Designing a minibinder against the phosphocarrier protein HPr

The target was the phosphocarrier protein HPr from Eubacteriales: MQETFEFVVSNPMGLHANIADQLARTASLYQSDFTLNYDGRTVNLKSVMGVISLGVPQKARLSIVVSGDDAKAGIAALTKKIQELAL

The starting design was a helical minibinder of 94 residues: MRRRRRRRRRRRRRRRRRERRRRLRRYLARHARHLIDFAESLVDEYREGGGSAASLAEVVTLLLEMIRLFREAGLDRAARRVLRILLAAIRRHQ

Co-folded model of the target and the binder:
Amino acid sequence: MQETFEFVVSNPMGLHANIADQLARTASLYQSDFTLNYDGRTVNLKSVMGVISLGVPQKARLSIVVSGDDAKAGIAALTKKIQELAL
Amino acid sequence: MRRRRRRRRRRRRRRRRRERRRRLRRYLARHARHLIDFAESLVDEYREGGGSAASLAEVVTLLLEMIRLFREAGLDRAARRVLRILLAAIRRHQ
């Protein structure tokens, strides 16, 4: 199974370390692979420093691809976390 | 003729890589304090031993990668700050 969603970062500091950590912890609860895409690059969303290394600023458009047997549950949890963090 | 196209494509790729590197450097410089605060919070969480707290090995790996990013960006003071945080965490583990 594969699920995809896109969002625009509204946080003034972009995907800073604390946010990257929370997203990685949420993604790590699932067996699926989580891939974050930005500016022609892809990283493992479960890797905090991988996400930080993208340097994602405010107003960046991101896409996330979730692949695995629990992909629907995974993307639902991630979407909820993104809303909770007010990204 | 095809050699010219390959050289132009290689120059565009190098330009894009330099631009990305410059953008990352700016991002890291702008957010260095928050990254250092995050490093401190990881060590604090490890020491407190809360349920989902990262292991020492995970904290060390993350902080070493952060040091590498700061050094590659030429932010040596920030890198040294994270190194001190890392060494303090290792020392108190003993």

All structures and effects on binding described here came from computational prediction, not from experiment. Residues belong to the binder unless marked as the target's.

Helix 1 ran from the target's D39 and R41, met by R20 and R23, to its R25, met by E45. In between, Y27 hydrogen-bonded to the backbone of target L15, while L24, L35 and F38 made nonpolar contacts. From helix 2, L62, E65, M66 and L69 gathered around target M49.

Step 1. The replacements were R23->M + H34->Y + L62->Y. R23 had formed a salt bridge with target D39, H34 had touched target M13, and L62 target V48 and M49. Predicted affinity decreased sharply, and no reliable binding arrangement emerged. The lost charge pair or crowding by a tyrosine may have been responsible.

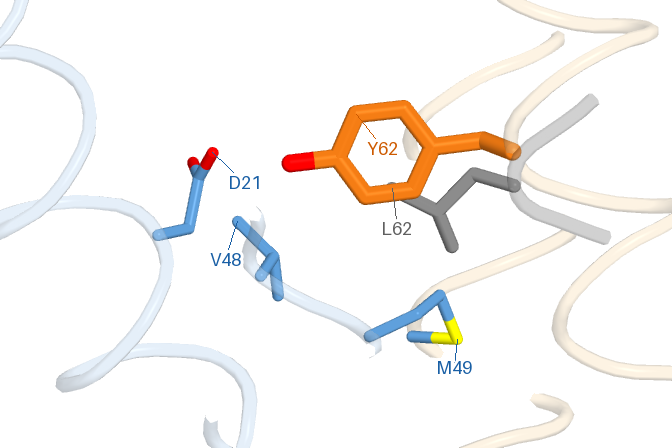
L62->Y beside target D21, V48 and M49, with the old side chain gray, the new one orange and target residues blue. Throughout, dashed lines are the polar contacts of just the one model drawn; the text follows the consensus of the predictions, so the two can differ.

Step 2. L24->M + L62->I + E45->V altered two leucines, resting on target S53 and on target V48 and M49 respectively, and the glutamate paired with target R25. A large decrease in predicted affinity followed, with no dependable placement. Valine cannot form a salt bridge, which offered one possible cause.

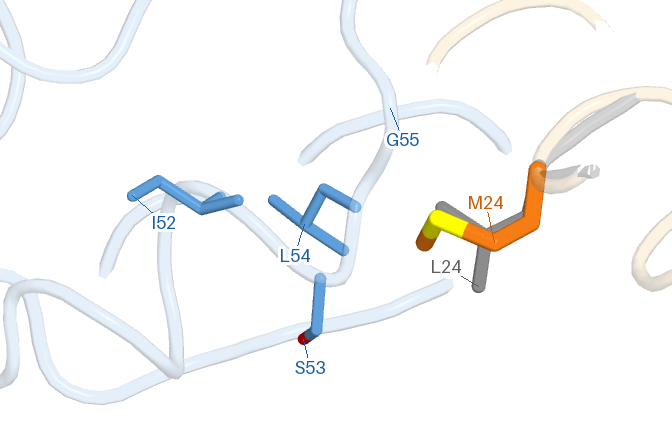
L24->M beside target I52, S53, L54 and G55.

Step 3. In F38->Q + L62->I, the phenylalanine had lain against target A17, N18, D21 and V48, and the leucine against target V48 and M49. Predicted affinity decreased greatly. The complex could not be modelled convincingly, perhaps because polar glutamine was a poor substitute for a greasy ring.

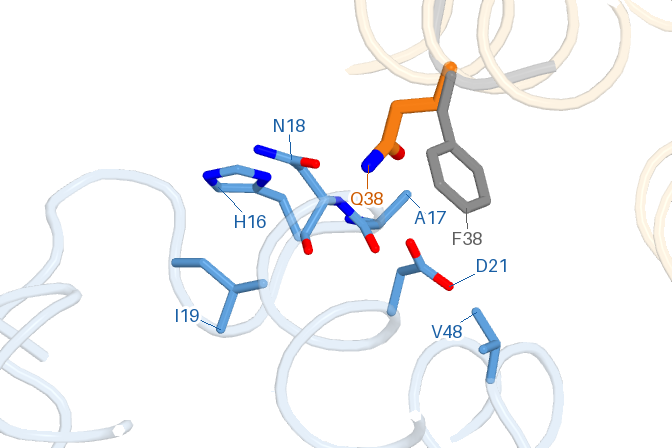
F38->Q, overlaid on the earlier pose, near target A17, N18, D21 and V48.

Step 4. E45->L + E65->D changed the partner of target R25 and a neighbor of target M49. Predicted affinity decreased. D65 still reached the methionine, but L45 only grazed the arginine, making the missing salt bridge the likelier explanation.

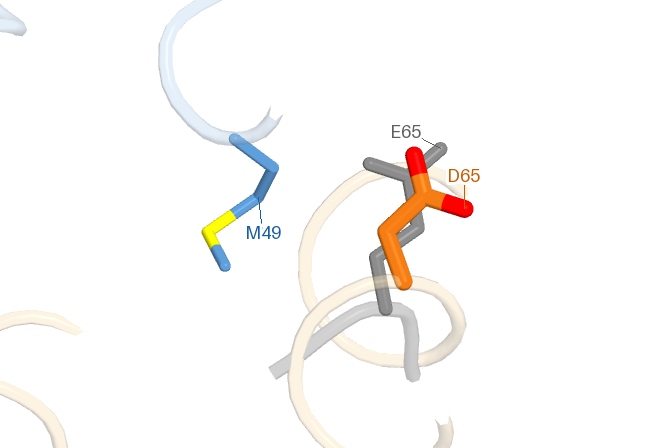
E65->D beside target M49.

Step 5. R20->P replaced an arginine that had bonded to the side chain and backbone of target D39 and leaned on target R41, despite their like charges. The result was a decrease in predicted affinity. P20 held no lasting contact, and L69 left target M49. Proline probably cost both reach and helical regularity.

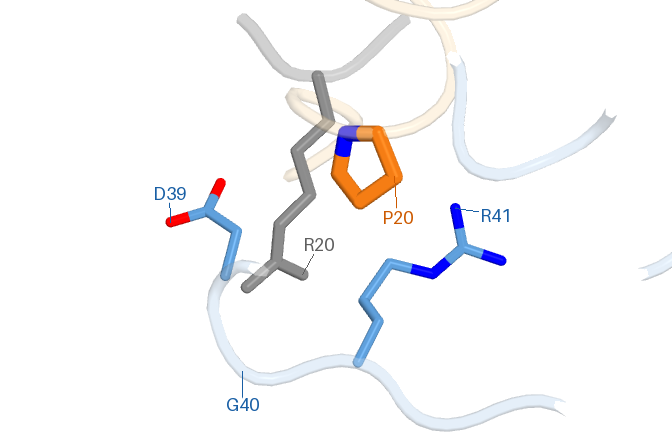
R20->P near target D39, G40 and R41.

Step 6. L62->I + E65->K changed two residues touching target M49, the first also touching target V48. Predicted affinity increased, and this became the running best. Both kept those contacts, while H34 gained a hydrogen bond to target H16 and packing against it and target A17. Lysine's longer hydrocarbon stem may have suited the methionine, though neither replacement was tested alone.

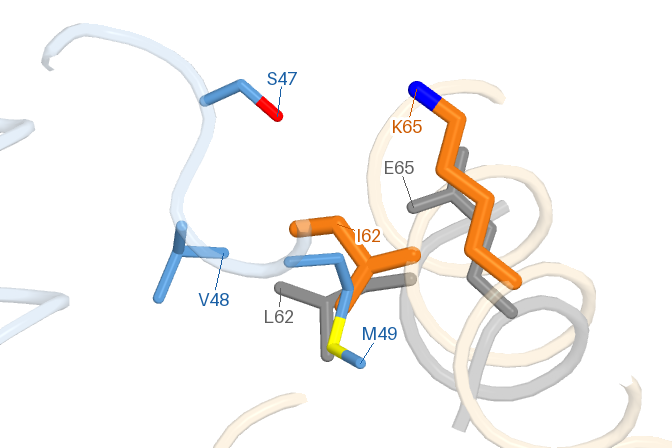
L62->I + E65->K near target S47, V48 and M49.

Step 7. L35->I reshaped a side chain that had rested on target I52. With this single replacement predicted affinity increased, so it was carried forward. I35 merely brushed target A17 and I52, and H34 lost its new interactions, so the contacts did not explain the gain.

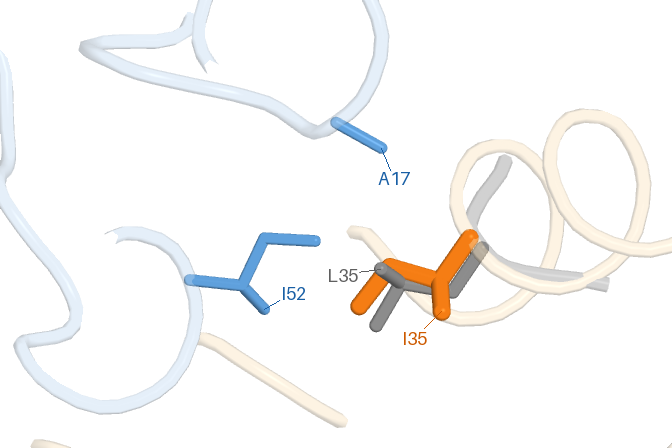
L35->I beside target A17 and I52.

Step 8. R17->E reversed a charge on helix 1 that had no regular partner on the target. Predicted affinity was essentially unchanged, and the replacement was not kept. E17 found no partner either.

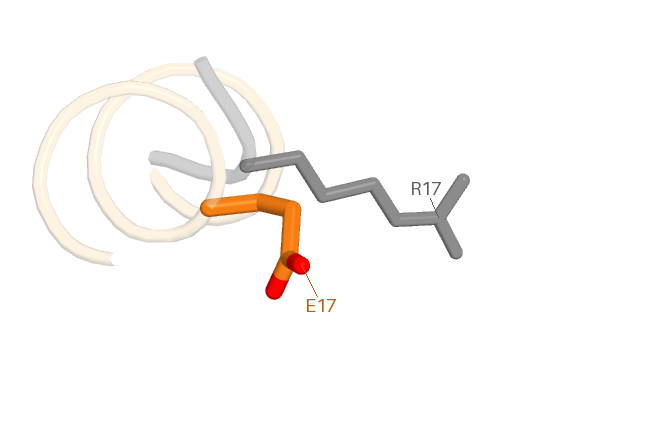
R17->E, with no target residue close enough to draw.

Step 9. R20->P + R30->I + E45->W replaced residues that had, respectively, leaned on target R41, skimmed target P12 and paired with target R25. Predicted affinity decreased steeply, leaving no credible pose. The proline had already been unfavorable alone, and losing the salt bridge plausibly compounded it.

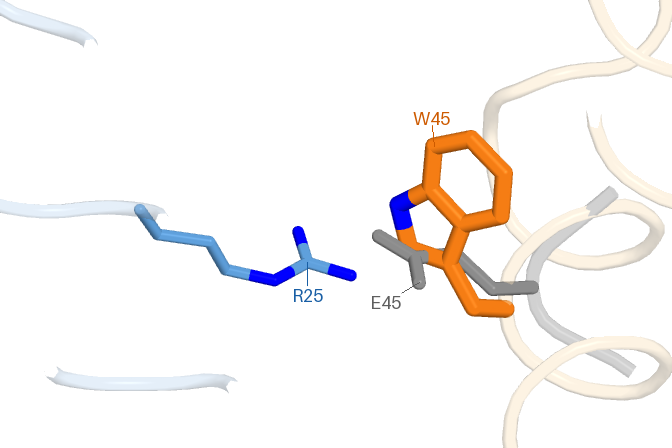
E45->W, overlaid on the earlier pose, beside target R25.

Step 10. Next came R20->H + F38->L + I90->R. R20 had sat against target R41, F38 against target A17, D21 and V48, and I90, in helix 3, had made no steady contact. An increase in predicted affinity made this the running best. H20 hydrogen-bonded to target R41 and packed against it and target L54, while L38 retained target A17 and D21. R23 gained target P57, L24 met target S53, and H31 gained target H16 as both H31 and H34 left target M13. Relieving repulsion between two arginines was a plausible benefit, but the three replacements could not be separated.

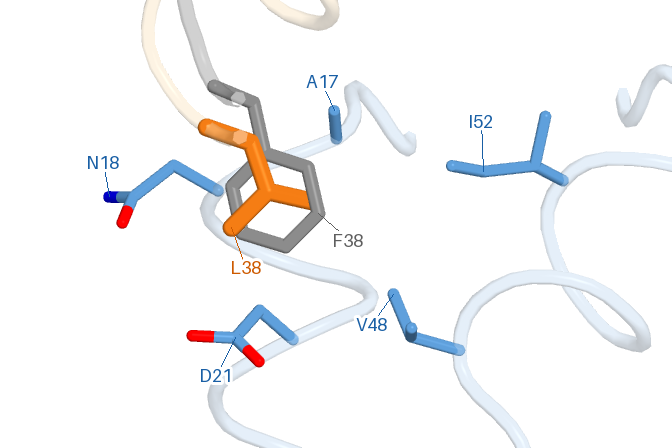
F38->L among target A17, N18, D21, V48 and I52.

Step 11. R47->L changed a helix 1 residue with no persistent target contact. Predicted affinity barely moved, and the running best stood. The leucine likewise stayed clear of the interface.

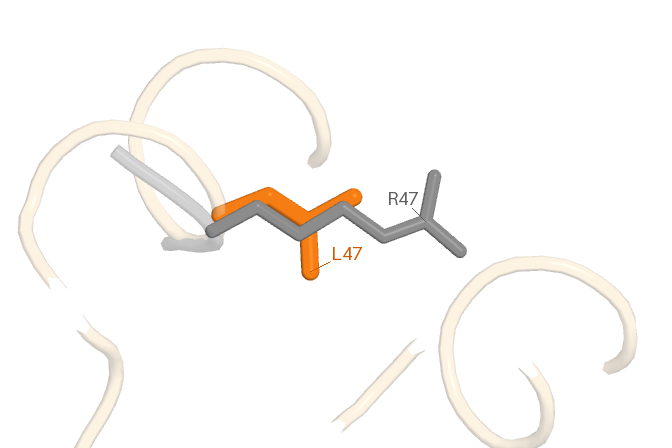
R47->L, with no target residue in drawing range.

Step 12. The replacements were R16->T + R23->W + E45->R. R16 had grazed target R41, R23 had bridged to target D39 and packed on target Y38 and P57, and E45 had paired with target R25. There was a large decrease in predicted affinity and no trustworthy pose. Two salt bridges were removed, and R45 would probably repel the target's arginine.

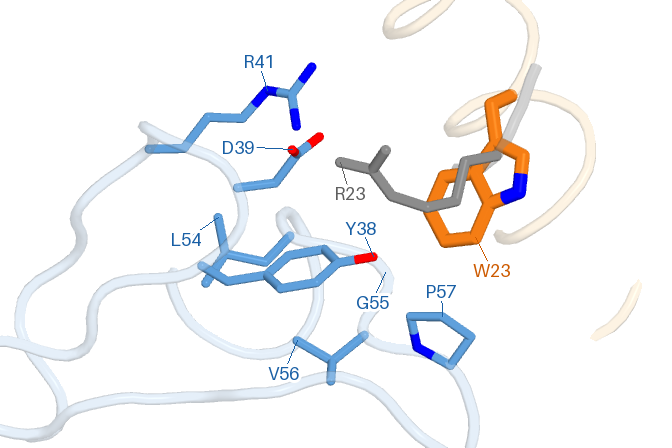
R23->W near target Y38, D39, R41 and P57.

Step 13. R23->K + L28->T + L69->E changed the partner of target D39 and two leucines, one lightly touching target I52 and the other lying on target M49. Predicted affinity decreased markedly, and placement became uncertain. Lysine preserved the charge, so suspicion fell mainly on putting polar groups beside nonpolar surface.

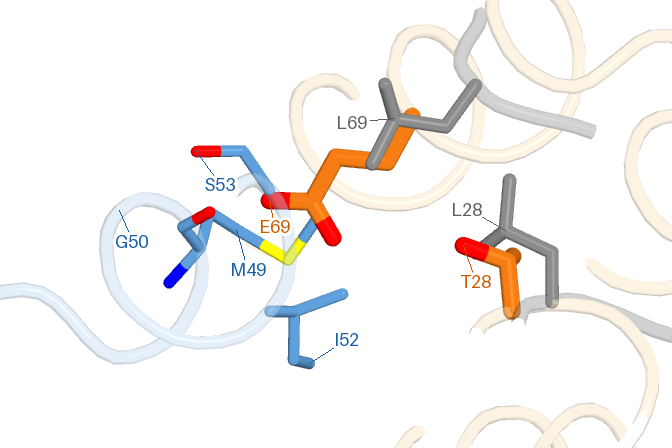
L69->E + L28->T, overlaid on the earlier pose, near target M49, G50, I52 and S53.

Step 14. R3->D reversed a charge near the binder's N-terminus, where the arginine had no stable target contact. Predicted affinity stayed about level, and the replacement was dropped. D3 also made no contact, although R16 gained a hydrogen bond to the backbone of target D39.

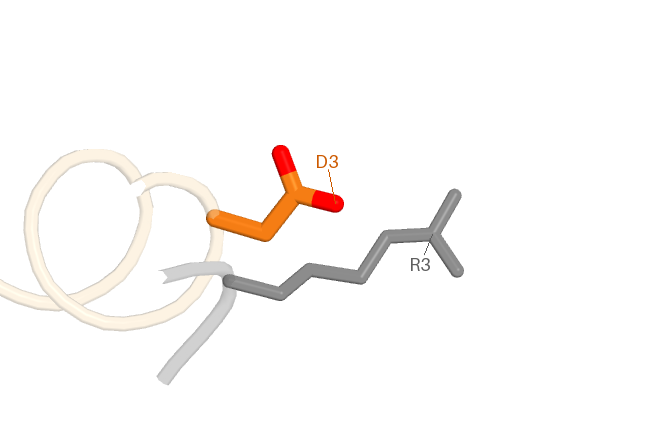
R3->D, with no target residue near enough to show.

Step 15. L38->N + E45->R replaced the leucine on target A17 and D21 and the glutamate facing target R25. Predicted affinity decreased substantially, without a convincing complex. Polarity at 38 and a like charge at 45 were both reasonable suspects, echoing steps 3 and 12.

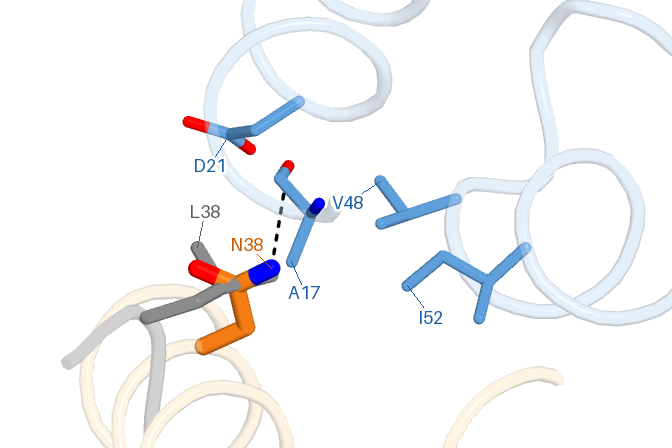
L38->N near target A17, D21, V48 and I52.

Step 16. R26->A + K65->E removed an arginine with no steady partner and restored the original glutamate beside target M49. This time predicted affinity decreased. E65 still touched the methionine, I35 lost target A17, and H31 gained packing and a backbone hydrogen bond with target M13. Together with step 6, this suggested a preference for lysine at 65, although R26->A may have contributed.

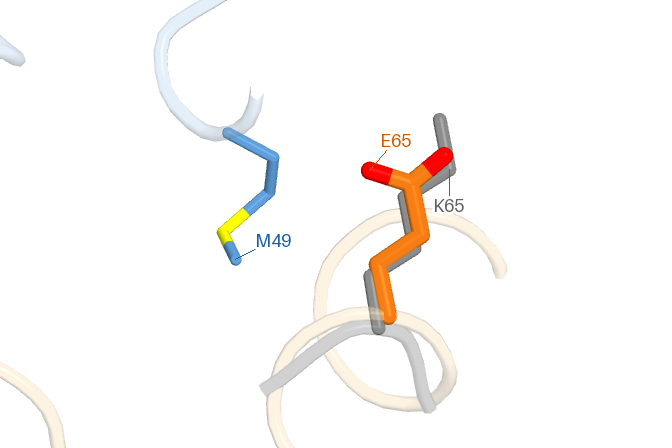
K65->E beside target M49.

Step 17. I35->V + M66->A shortened two side chains, the first by now packed on target A17 and I52, the second on target M49. Predicted affinity decreased. A66 still met the methionine, but V35 only skimmed target A17 and M49. H31 and H34 left target H16, while H31 gained target M13 and L69 gained target S53. The smaller residues probably filled the interface less well.

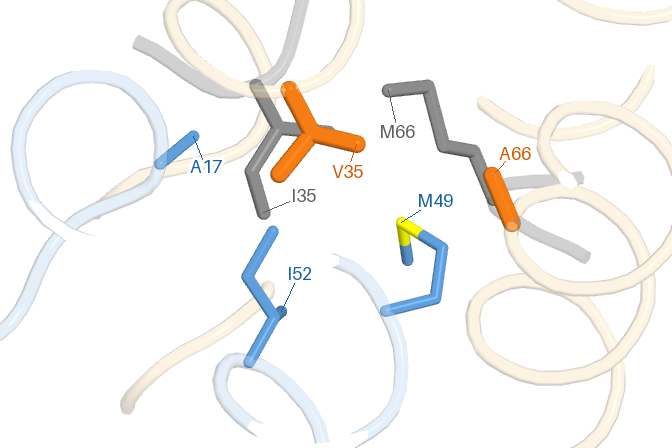
I35->V + M66->A near target A17, M49 and I52.

The best design overall came from step 10. It carried R20->H + L35->I + F38->L + L62->I + E65->K + I90->R, with a confidently modelled interface and a large increase in predicted affinity over the start.

Final sequence: MRRRRRRRRRRRRRRRRREHRRRLRRYLARHARHIIDLAESLVDEYREGGGSAASLAEVVTILLKMIRLFREAGLDRAARRVLRILLAARRRHQ

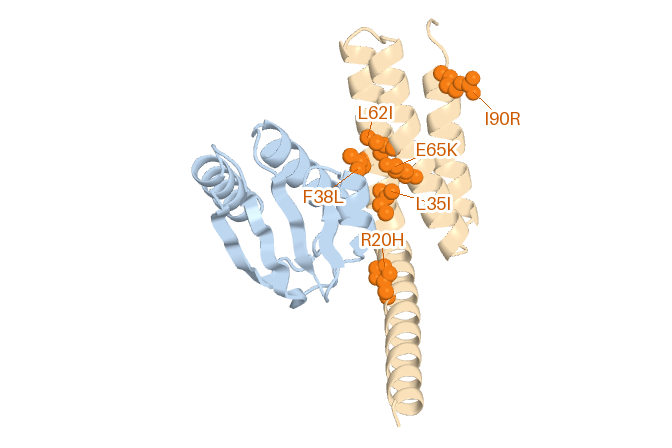
The final complex, with the target pale blue, the binder pale orange and side chains that differ from the start as orange spheres.

For this target, the predictions favored a largely nonpolar center with matched polar groups at either end. At the center, I35 and L38 covered target A17, I52 and D21, while I62, K65, M66 and L69 surrounded target M49. Nearby, L24 rested on target S53, H31 and H34 met target H16, and Y27 packed on target G55 and V56 while bonding to the target's L15 backbone. At the ends, the favored design placed glutamate at 45 opposite target R25, arginine at 23 opposite target D39, and histidine at 20 beside target R41.

The predictions argued against proline at 20 and, less firmly because these came in combinations, against losing the acid at 45, polar residues at 38 or 69, an acid at 65, and smaller side chains at 35 and 66. Replacements at 3, 17 and 47, which lacked target contacts, made little predicted difference.